Designing an antibody Fv against a Bradyrhizobium tetratricopeptide repeat protein

The site posed a mixed chemical problem: aromatic and aliphatic side chains lay among charged ones, on helices linked by a short loop. A binder had to cover the greasy surface while accommodating nearby charges and backbone polar groups. All complexes here were modeled, so both structures and binding outcomes are predictions rather than measurements.

Target sequence: MAGGEYGYCLAIALKALERFDESVPLLLEQAQIVQPDAMSWFQLATAYASVGWWREAIDAYERALALDPDYAVAMFDLGGAHWNSGDAATAAEVWAAALERFPDHELSGKLRCNFSFLFSDPAAGQPGDGAR

Starting Fv: VH: EVQLQESGPSLVKPSQTLSLTCSVTGDSITSDHWSWIRKFPGNKLEYMGYISGNGSTDYHPSLKSRISITRDTSKNQHYLQLSSVTTEDTATYYCANYFPDYWGEGTLVTVSA VL: DIVLTQSPATLSVTPGDSVSLSCRASQSVLDQLHWYQQKSHESPRLLIKYASTLVSGIPSRFSGSGSGTDFTLSINSVETEDFGMYFCQQQLGFKVTFGGGTKLEIK

Modelled complex:
């Protein structure tokens, strides 16, 4: 696994150094050819998200979830990409589905805490309802 | 459907700053990244740079010292400024999303003394 | 910089002919190659994305093929509305470049 694993590690290191013009081509080759798995698509998605390329990030998160529907972090981050792009309605829909699918996940707890206003019932009328 | 419209002066004198506005309808400018592209006489296209959904910019290296792309999210507009223009900057200027799959109609800008 | 070289520069054909337009990249761009049409007095229109994916609403007589460095746009049975300029474009690593274009004109 020397070539593929080395290429992936290099791409991740370049991403961590915020050298996205070098990391994205490597991550794309990794996801399409070298190791087409959910992790590779997820890592590509996070690189796109870091530079605000929301359409590409969303597409890559969705590809990760198509390969692994139980990839909780990818689903929460997909909601985050919609939120950061200004599409609060879609973000709320994605996050509501993530909360239902992964109710005990650490990220579900954080989401309820940090974004409670998206899930507040107007009839209930208060922040913190259900630890949001 | 996303629609883009360029506006600004069609004539600019050498050494002045070229300023154009792109008005976007049908989507929020925070949901995508937005580009400026120009077409020179002779049908050559040049990608000038972009502004992302989070406000980050990146510019073609040959223009980096003269170009600024900015935005106003409350007006759903982004702007091109190109300083110190010469007659070689005469072109049709397009705004577009990044990919790009939505293009404005284009505006011809002539730089002439 | 990644240079895209399109050939031929001009292609003169009769409606009904089938044609192929070439785009060659100076280094591999994987599948990150897109094709645009620009008719006179119009803005460019995306035809093919990611080398071979036909964009919704584009006639099926258009197709794309290739990967890496050599790419082809094919038009099966050219129609009169197809005349105009054709550009390839790549976006590997956020550095966007366009090819020089091929003019498709009536013979």
């Amino acid at each position: 696994m020397a070539g593929g694993e080395y290429g992936y590690c290099l791409a991740i290191a370049l991403k961590a150094l915020e050298r996205f013009d070098e990391s994205v081509p490597l991550l794309l080759e990794q996801a399409q050819i070298v190791q087409p798995d959910a992790m590779s698509w997820f890592q590509l998605a996070t690189a796109y998200a870091s530079v605000g390329w929301w359409r590409e990030a969303i597409d890559a998160y969705e590809r990760a979830l198509a390969l692994d529907p139980d990839y909780a972090v990818a689903m929460f981050d997909l909601g985050g990409a919609h939120w950061n792009s200004g599409d609060a309605a879609t973000a709320a829909e994605v996050w509501a589905a993530a909360l239902e699918r992964f109710p005990d996940h650490e990220l579900s707890g954080k989401l309820r805490c940090n974004f409670s206003f998206l899930f507040s019932d107007p009839a209930a009328g208060q922040p913190g309802d259900g630890a949001r | 459907e996303v629609q883009l419209q360029e506006s600004g002066p069609s004539l600019v004198k050498p050494s002045q700053t070229l300023s154009l506005t792109c008005s976007v309808t049908g989507d929020s400018i925070t949901s995508d990244h937005w580009s400026w592209i120009r077409k020179f006489p002779g049908n050559k296209l040049e990608y000038m740079g972009y502004i992302s959904g989070n406000g980050s910019t990146d510019y073609h290296p040959s223009l980096k010292s003269r170009i600024s792309i900015t935005r106003d999210t409350s007006k759903n507009q982004h702007y091109l400024q190109l300083s110190s223009v010469t007659t070689e900057d005469t072109a049709t200027y397009y705004c577009a999303n990044y990919f790009p799959d939505y293009w404005g109609e284009g505006t011809l800008v002539t730089v002439s003394a | 910089d990644i240079v895209l070289t399109q050939s031929p520069a001009t292609l003169s054909v009769t409606p009904g002919d089938s044609v192929s337009l070439s785009c060659r990249a100076s280094q591999s761009v994987l599948d990150q190659l897109h094709w645009y049409q620009q008719k006179s007095h119009e803005s460019p229109r995306l035809l093919i994305k990611y080398a071979s994916t036909l964009v919704s609403g584009i006639p099926s007589r258009f197709s794309g093929s290739g990967s890496g460095t050599d790419f082809t746009l094919s038009i099966n049975s050219v129609e009169t509305e197809d005349f105009g300029m054709y550009f390839c474009q790549q976006q590997l690593g956020f550095k966007v470049t366009f090819g020089g274009g091929t003019k498709l004109e009536i013979k």

H: and L: mark heavy and light chain residues, numbered sequentially along each chain, and unprefixed residues belong to the target. Each variant was compared with the parent sequence, the best design up to that point.

H:S52G removed a CDR-H2 serine that hydrogen bonded to the Val51 backbone and lay against Gly52. It was predicted to improve binding greatly and became the parent sequence. The glycine only grazed those residues, but H:Asp32 gained contact with Trp54 and hydrogen bonds to the Trp54 and Arg55 backbone. Losing the side chain may have let the heavy chain settle better against the target loop.

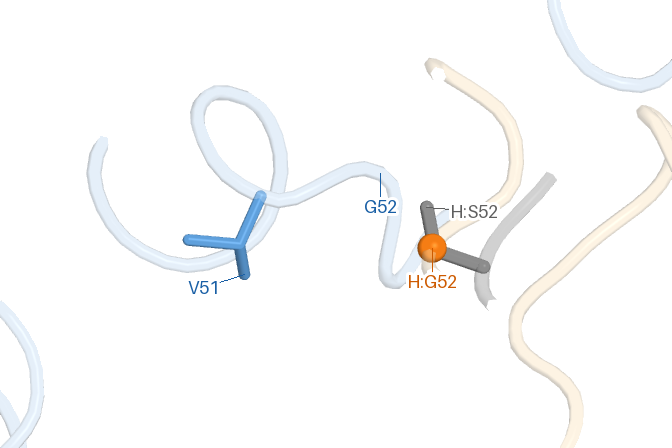
H:S52G near Val51 and Gly52, with the old side chain gray, the new one orange and target residues blue. Only one of the repeated predictions is pictured each time, with dashes for its possible hydrogen bonds; the discussion ignores those that don't recur across predictions.

H:S56V and L:K95E replaced a serine resting on Val51 and a lysine skimming Asp21. The pair was predicted to be strongly deleterious, and no reliable binding geometry emerged. Glutamate could have repelled Asp21, but neither mutation was tested alone.

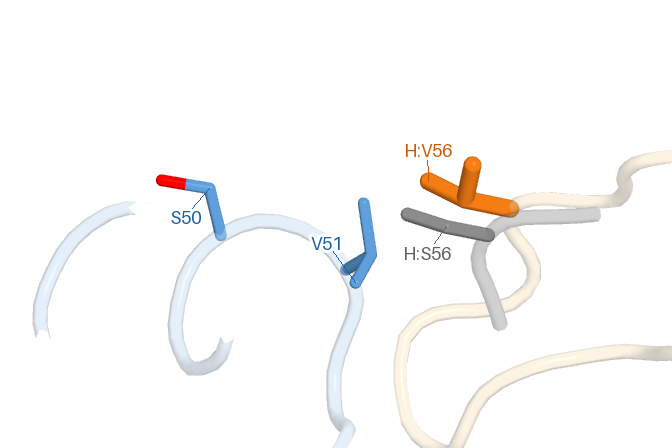
H:S56V near Ser50 and Val51, with the variant laid onto the earlier design's pose.

H:S56F changed the same serine, alongside H:Y98G, which removed a CDR-H3 tyrosine lying against Arg55. This variant was predicted to stabilize the complex and was carried forward. H:Phe56 reached Phe20 as well as Val51, while H:Gly98 hardly met Arg55 and H:Asp32 lost its recently gained contacts. Wider hydrophobic coverage plausibly helped, although the two effects could not be separated.

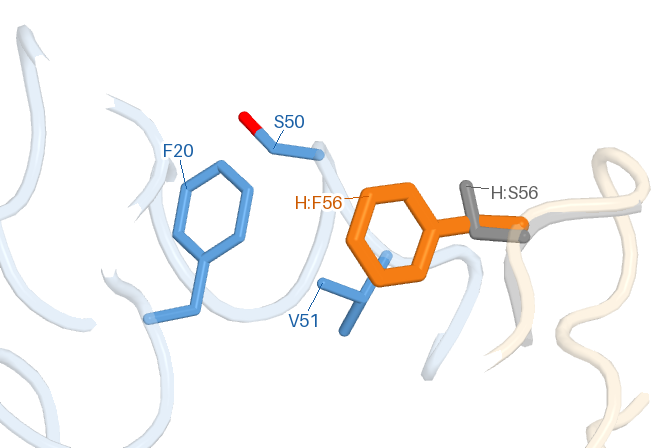
H:S56F with Phe20, Ser50 and Val51.

H:D58N neutralized an aspartate close to the like-charged Asp21. The mutation was predicted to be neutral and was not kept. Asparagine hydrogen bonded to Asp21, but at what was probably a water-exposed edge, better pairing may have counted for little.

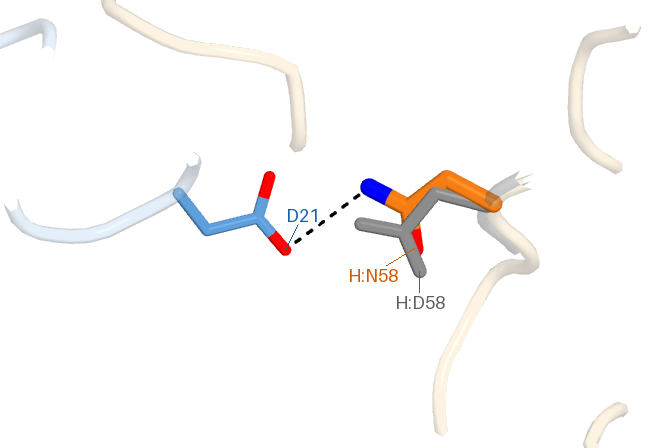
H:D58N beside Asp21.

L:Y50L replaced a CDR-L2 tyrosine that brushed Glu56. Predicted binding was essentially unchanged, and the parent sequence stayed. Leucine made no lasting contact, suggesting that the ring had contributed little.

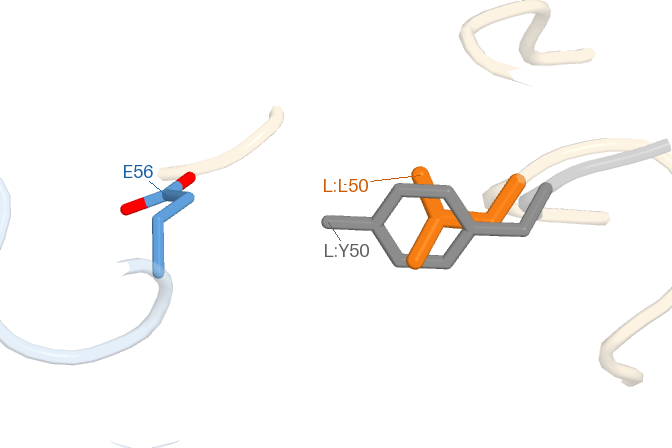
L:Y50L near Glu56.

H:T30E and H:N54K altered a threonine whose backbone bonded to Trp54, and an asparagine that bonded to the Ser50 and Gly52 backbone while touching Gly52 and Trp54. Together they were predicted to impair binding severely. H:Glu30 kept the backbone bond, but H:Lys54 merely leaned on Ser50 and Trp54, and H:Asp32 lay near the like-charged Glu56. Losing the asparagine's hydrogen bonds was a likely, though unisolated, cause.

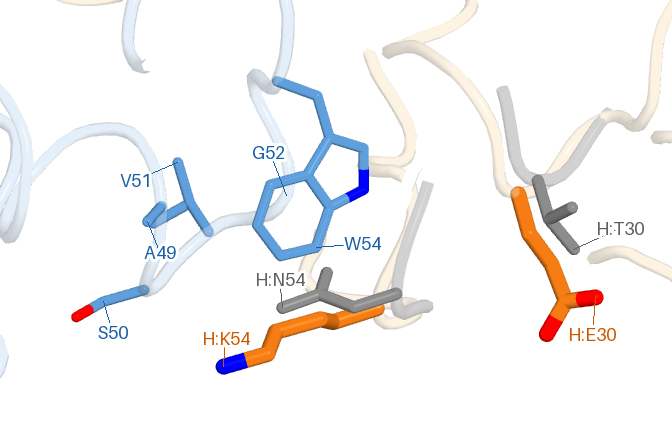
H:N54K and H:T30E with Ala49, Ser50, Val51, Gly52 and Trp54.

Another variant combined H:G52N, H:N97D, L:L30M and L:Y50N. The leucine had covered Leu28, Glu29 and Gln32, while the others lightly touched Val51 and Gly52, Arg55, and Glu56, respectively. The set was predicted to destabilize the complex greatly. H:Asn52 bonded to the Val51 backbone, H:Asp97 paired with Arg55, L:Asn50 bonded to Asp59, and L:Met30 traded Gln32 for Ile33. However, the backbone bonds from H:Gly53 to Gly52 and H:Thr30 to Trp54 disappeared, so the new polar contacts may have come at the cost of the loop's fit.

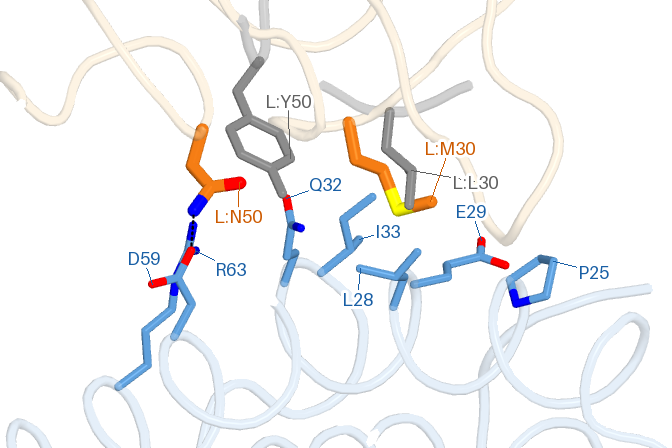
L:L30M and L:Y50N with Leu28, Glu29, Gln32, Ile33 and Asp59.

H:T30A, H:G52A, H:D101A and L:F94Y changed the threonine bonded to Trp54, the glycine beside the target loop, an aspartate paired with Arg55, and a CDR-L3 phenylalanine nestled among Phe20, Asp21, Val24, Tyr48, Val51 and Trp53. This combination was predicted to be highly deleterious. The salt bridge and the H:Thr30 and H:Gly53 backbone bonds vanished, H:Ala52 pressed against Gly52, and L:Tyr94 lost Val24, Tyr48 and Val51. Its hydroxyl may have suited that greasy hollow poorly, though any of these changes could have mattered.

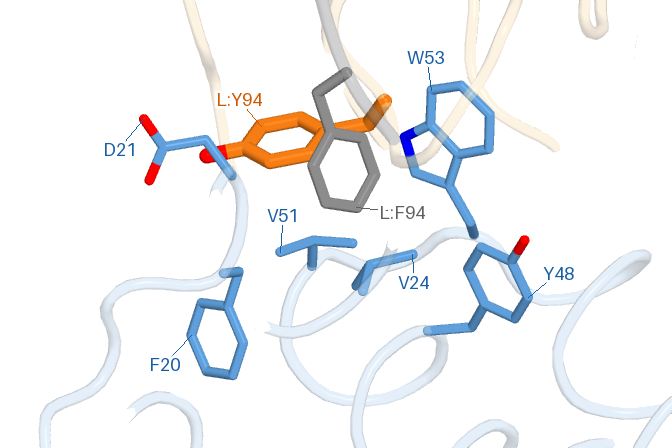
L:F94Y among Phe20, Asp21, Val24, Tyr48, Val51 and Trp53.

H:Y50W enlarged an aromatic residue lying against Val51 and Trp53. It was predicted to be neutral and was set aside. Tryptophan covered the same residues and H:Asn54 picked up Val51, so either ring seemed adequate.

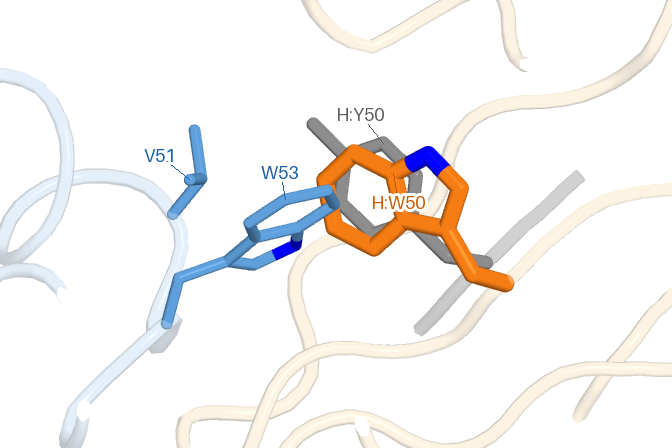
H:Y50W with Val51 and Trp53.

H:G53F added a ring to the glycine whose backbone bonded to that of Gly52. On its own, it was predicted to impair binding sharply. Phenylalanine reached Trp54 and Asn84, but that backbone bond was lost, along with those from H:Asn54 to Gly52 and H:Thr30 to Trp54. The bulk probably pried the loops out of register.

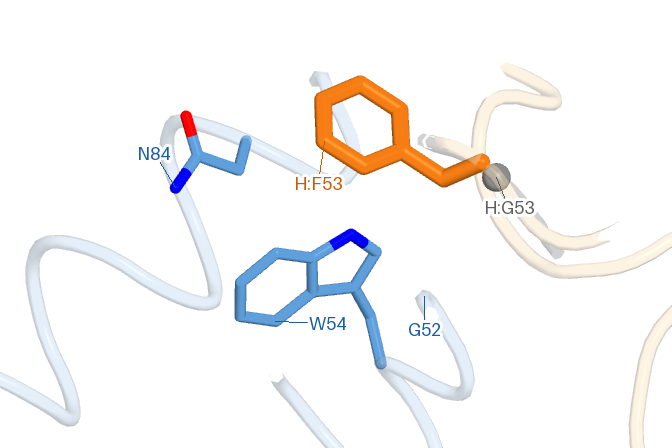
H:G53F with Gly52, Trp54 and Asn84.

H:G52R, H:F56N, H:G98L and L:F94L replaced the glycines near the target loop and Arg55, plus both phenylalanines contacting Phe20 and Val51. They were predicted to destabilize the complex severely, and the model could not place the Fv with confidence. Crowding the loop while stripping aromatic cover was a plausible explanation.

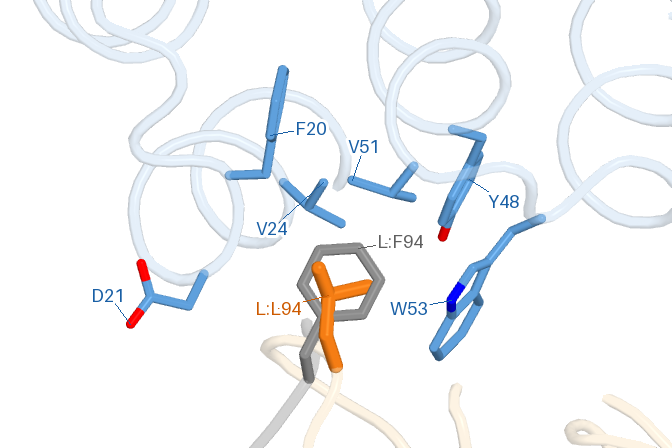
L:F94L among Phe20, Asp21, Val24, Tyr48, Val51 and Trp53.

H:Y50W and H:D58N, at the positions facing Val51 and Trp53, and Asp21, returned with H:F99L and L:K95N, whose original residues rested on Arg55 and Asp21. The combination was predicted to be beneficial and became the parent sequence. H:Trp50 kept its partners and H:Asn54 gained Val51, while H:Asn58 and H:Leu99 made only glancing contacts and L:Asn95 no steady one. The first two mutations had been neutral singly, pointing to the other two or a joint effect, but the contacts did not explain the gain.

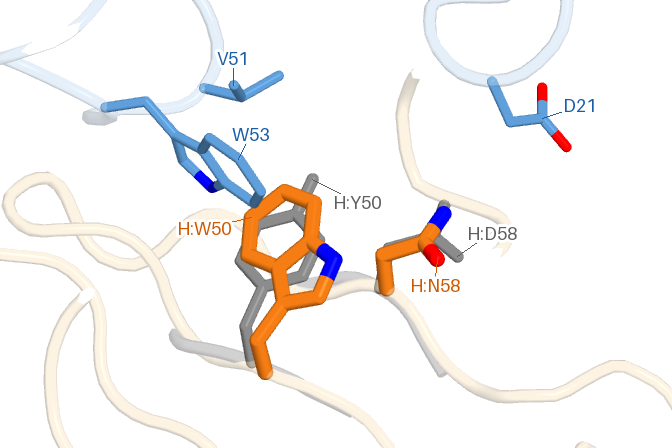
H:Y50W and H:D58N with Asp21, Val51 and Trp53.

H:N58D restored aspartate where asparagine had skimmed Asp21. This was predicted to be neutral, so asparagine stayed. The aspartate had no steady partner, suggesting that the preceding gain did not depend on this position.

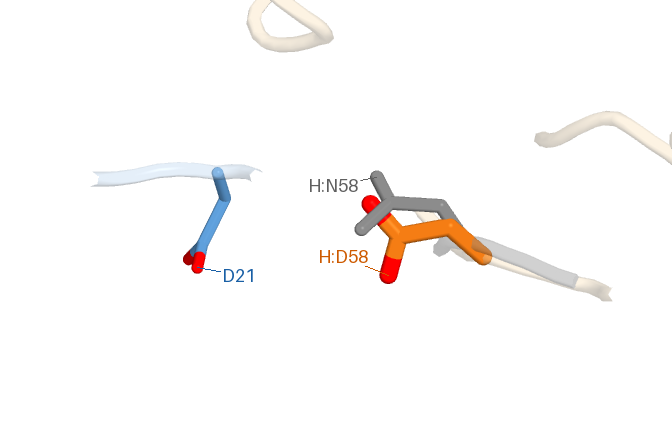
H:N58D near Asp21.

H:T30D and H:S31Y changed the CDR-H1 threonine bonded to Trp54 and a serine grazing Trp54 and Ser85. The pair was predicted to impair binding. H:Asp30 exchanged the backbone bond for a salt bridge with Arg55, and H:Tyr31 remained peripheral. H:Asn54 lost Trp54 and H:Asp32 approached Glu56, which may have outweighed the new ion pair.

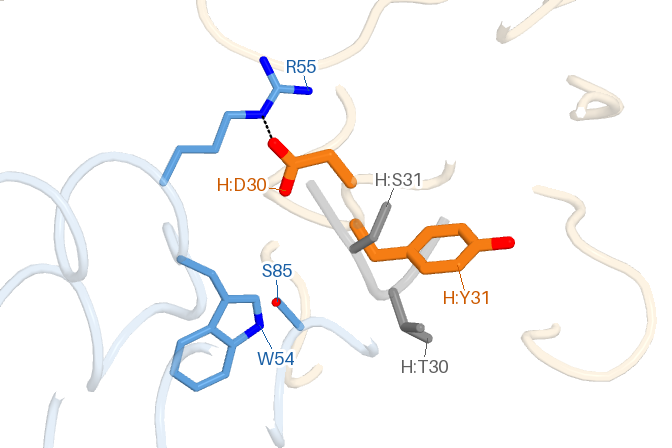
H:S31Y and H:T30D with Trp54, Arg55 and Ser85.

H:S31T, H:D32E, H:F56V and L:L30F altered that same serine, an aspartate paired with Arg55, the ring on Phe20 and Val51, and the leucine over Leu28, Glu29 and Gln32. The variant was predicted to be deleterious. H:Thr31 met Ser85 and Gly86, and L:Phe30 swapped Gln32 for Ile33. H:Glu32 kept the salt bridge but neared Glu56, and H:Val56 fell short of Phe20, either of which could have contributed.

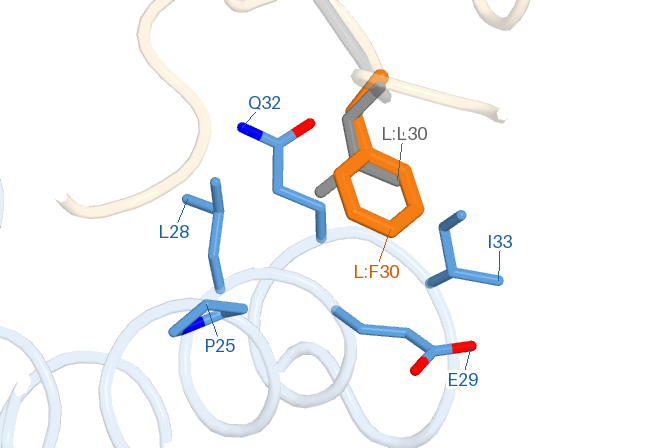
L:L30F with Pro25, Leu28, Glu29, Gln32 and Ile33.

H:T30Y, H:H33W, H:G53W and L:L30Y put large aromatics at positions contacting Trp54, Trp53, Gly52 and the Leu28 helix, respectively. They were predicted to destabilize the complex greatly, leaving no dependable docked arrangement. Given the H:G53F result, H:Trp53 was a natural suspect.

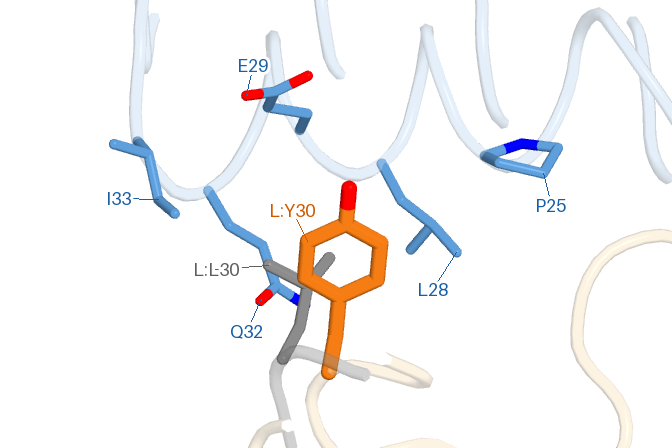
L:L30Y with Pro25, Leu28, Glu29, Gln32 and Ile33.

H:N58Y replaced the asparagine at the margin of Asp21. It was predicted to be neutral and was not adopted. Tyrosine lay against Asp21, but this position appeared indifferent to acid, amide or ring.

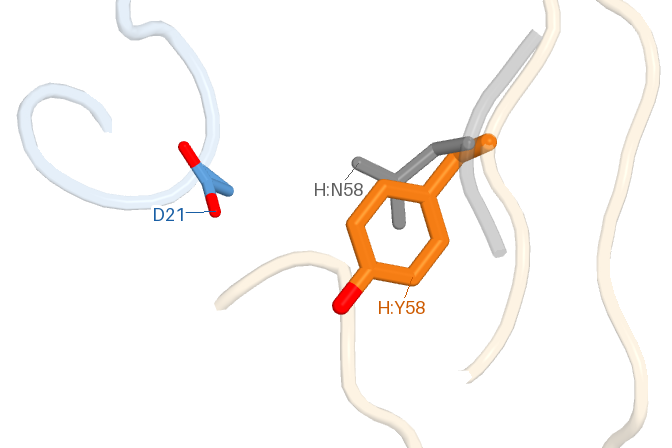
H:N58Y beside Asp21.

The best design carried H:Y50W, H:S52G, H:S56F, H:D58N, H:Y98G, H:F99L and L:K95N. It was predicted to improve binding greatly over the start, with a confidently modeled interface.

Final Fv: VH: EVQLQESGPSLVKPSQTLSLTCSVTGDSITSDHWSWIRKFPGNKLEYMGWIGGNGFTNYHPSLKSRISITRDTSKNQHYLQLSSVTTEDTATYYCANGLPDYWGEGTLVTVSA VL: DIVLTQSPATLSVTPGDSVSLSCRASQSVLDQLHWYQQKSHESPRLLIKYASTLVSGIPSRFSGSGSGTDFTLSINSVETEDFGMYFCQQQLGFNVTFGGGTKLEIK

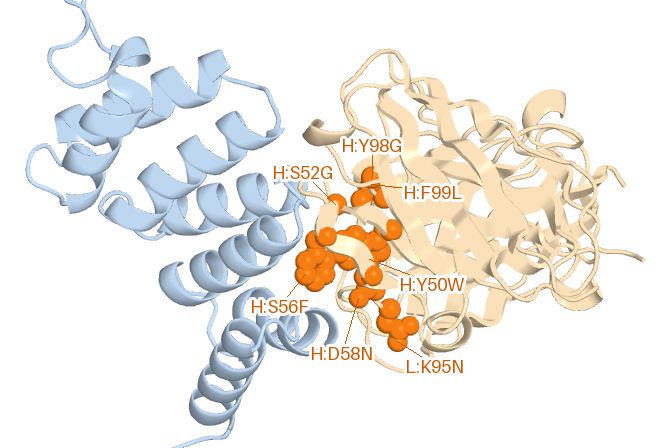
The whole final complex, with the target pale blue, the binder pale orange and side chains that differ from the start as orange spheres.

Overall, the predictions favored a close backbone fit to the loop around Gly52, with glycines at H:52 and H:53 supported by hydrogen bonds from H:Asn54 and the H:Thr30 backbone. They favored aromatic cover for Phe20, Val51 and Trp53, supplied by L:Phe94, H:Phe56, H:His33 and tyrosine or tryptophan at H:50. H:Asp32 and H:Asp101 paired with Arg55, while L:Leu30, L:Asp31 and L:Gln32 held the Leu28 helix, although none of these was tested alone. H:58 tolerated varied side chains, and L:50 accepted leucine. The predictions argued against bulk at H:52 or H:53 and, less directly, against shrinking the phenylalanines, pushing acids toward Glu56, or trading backbone hydrogen bonds for extra side chain contacts.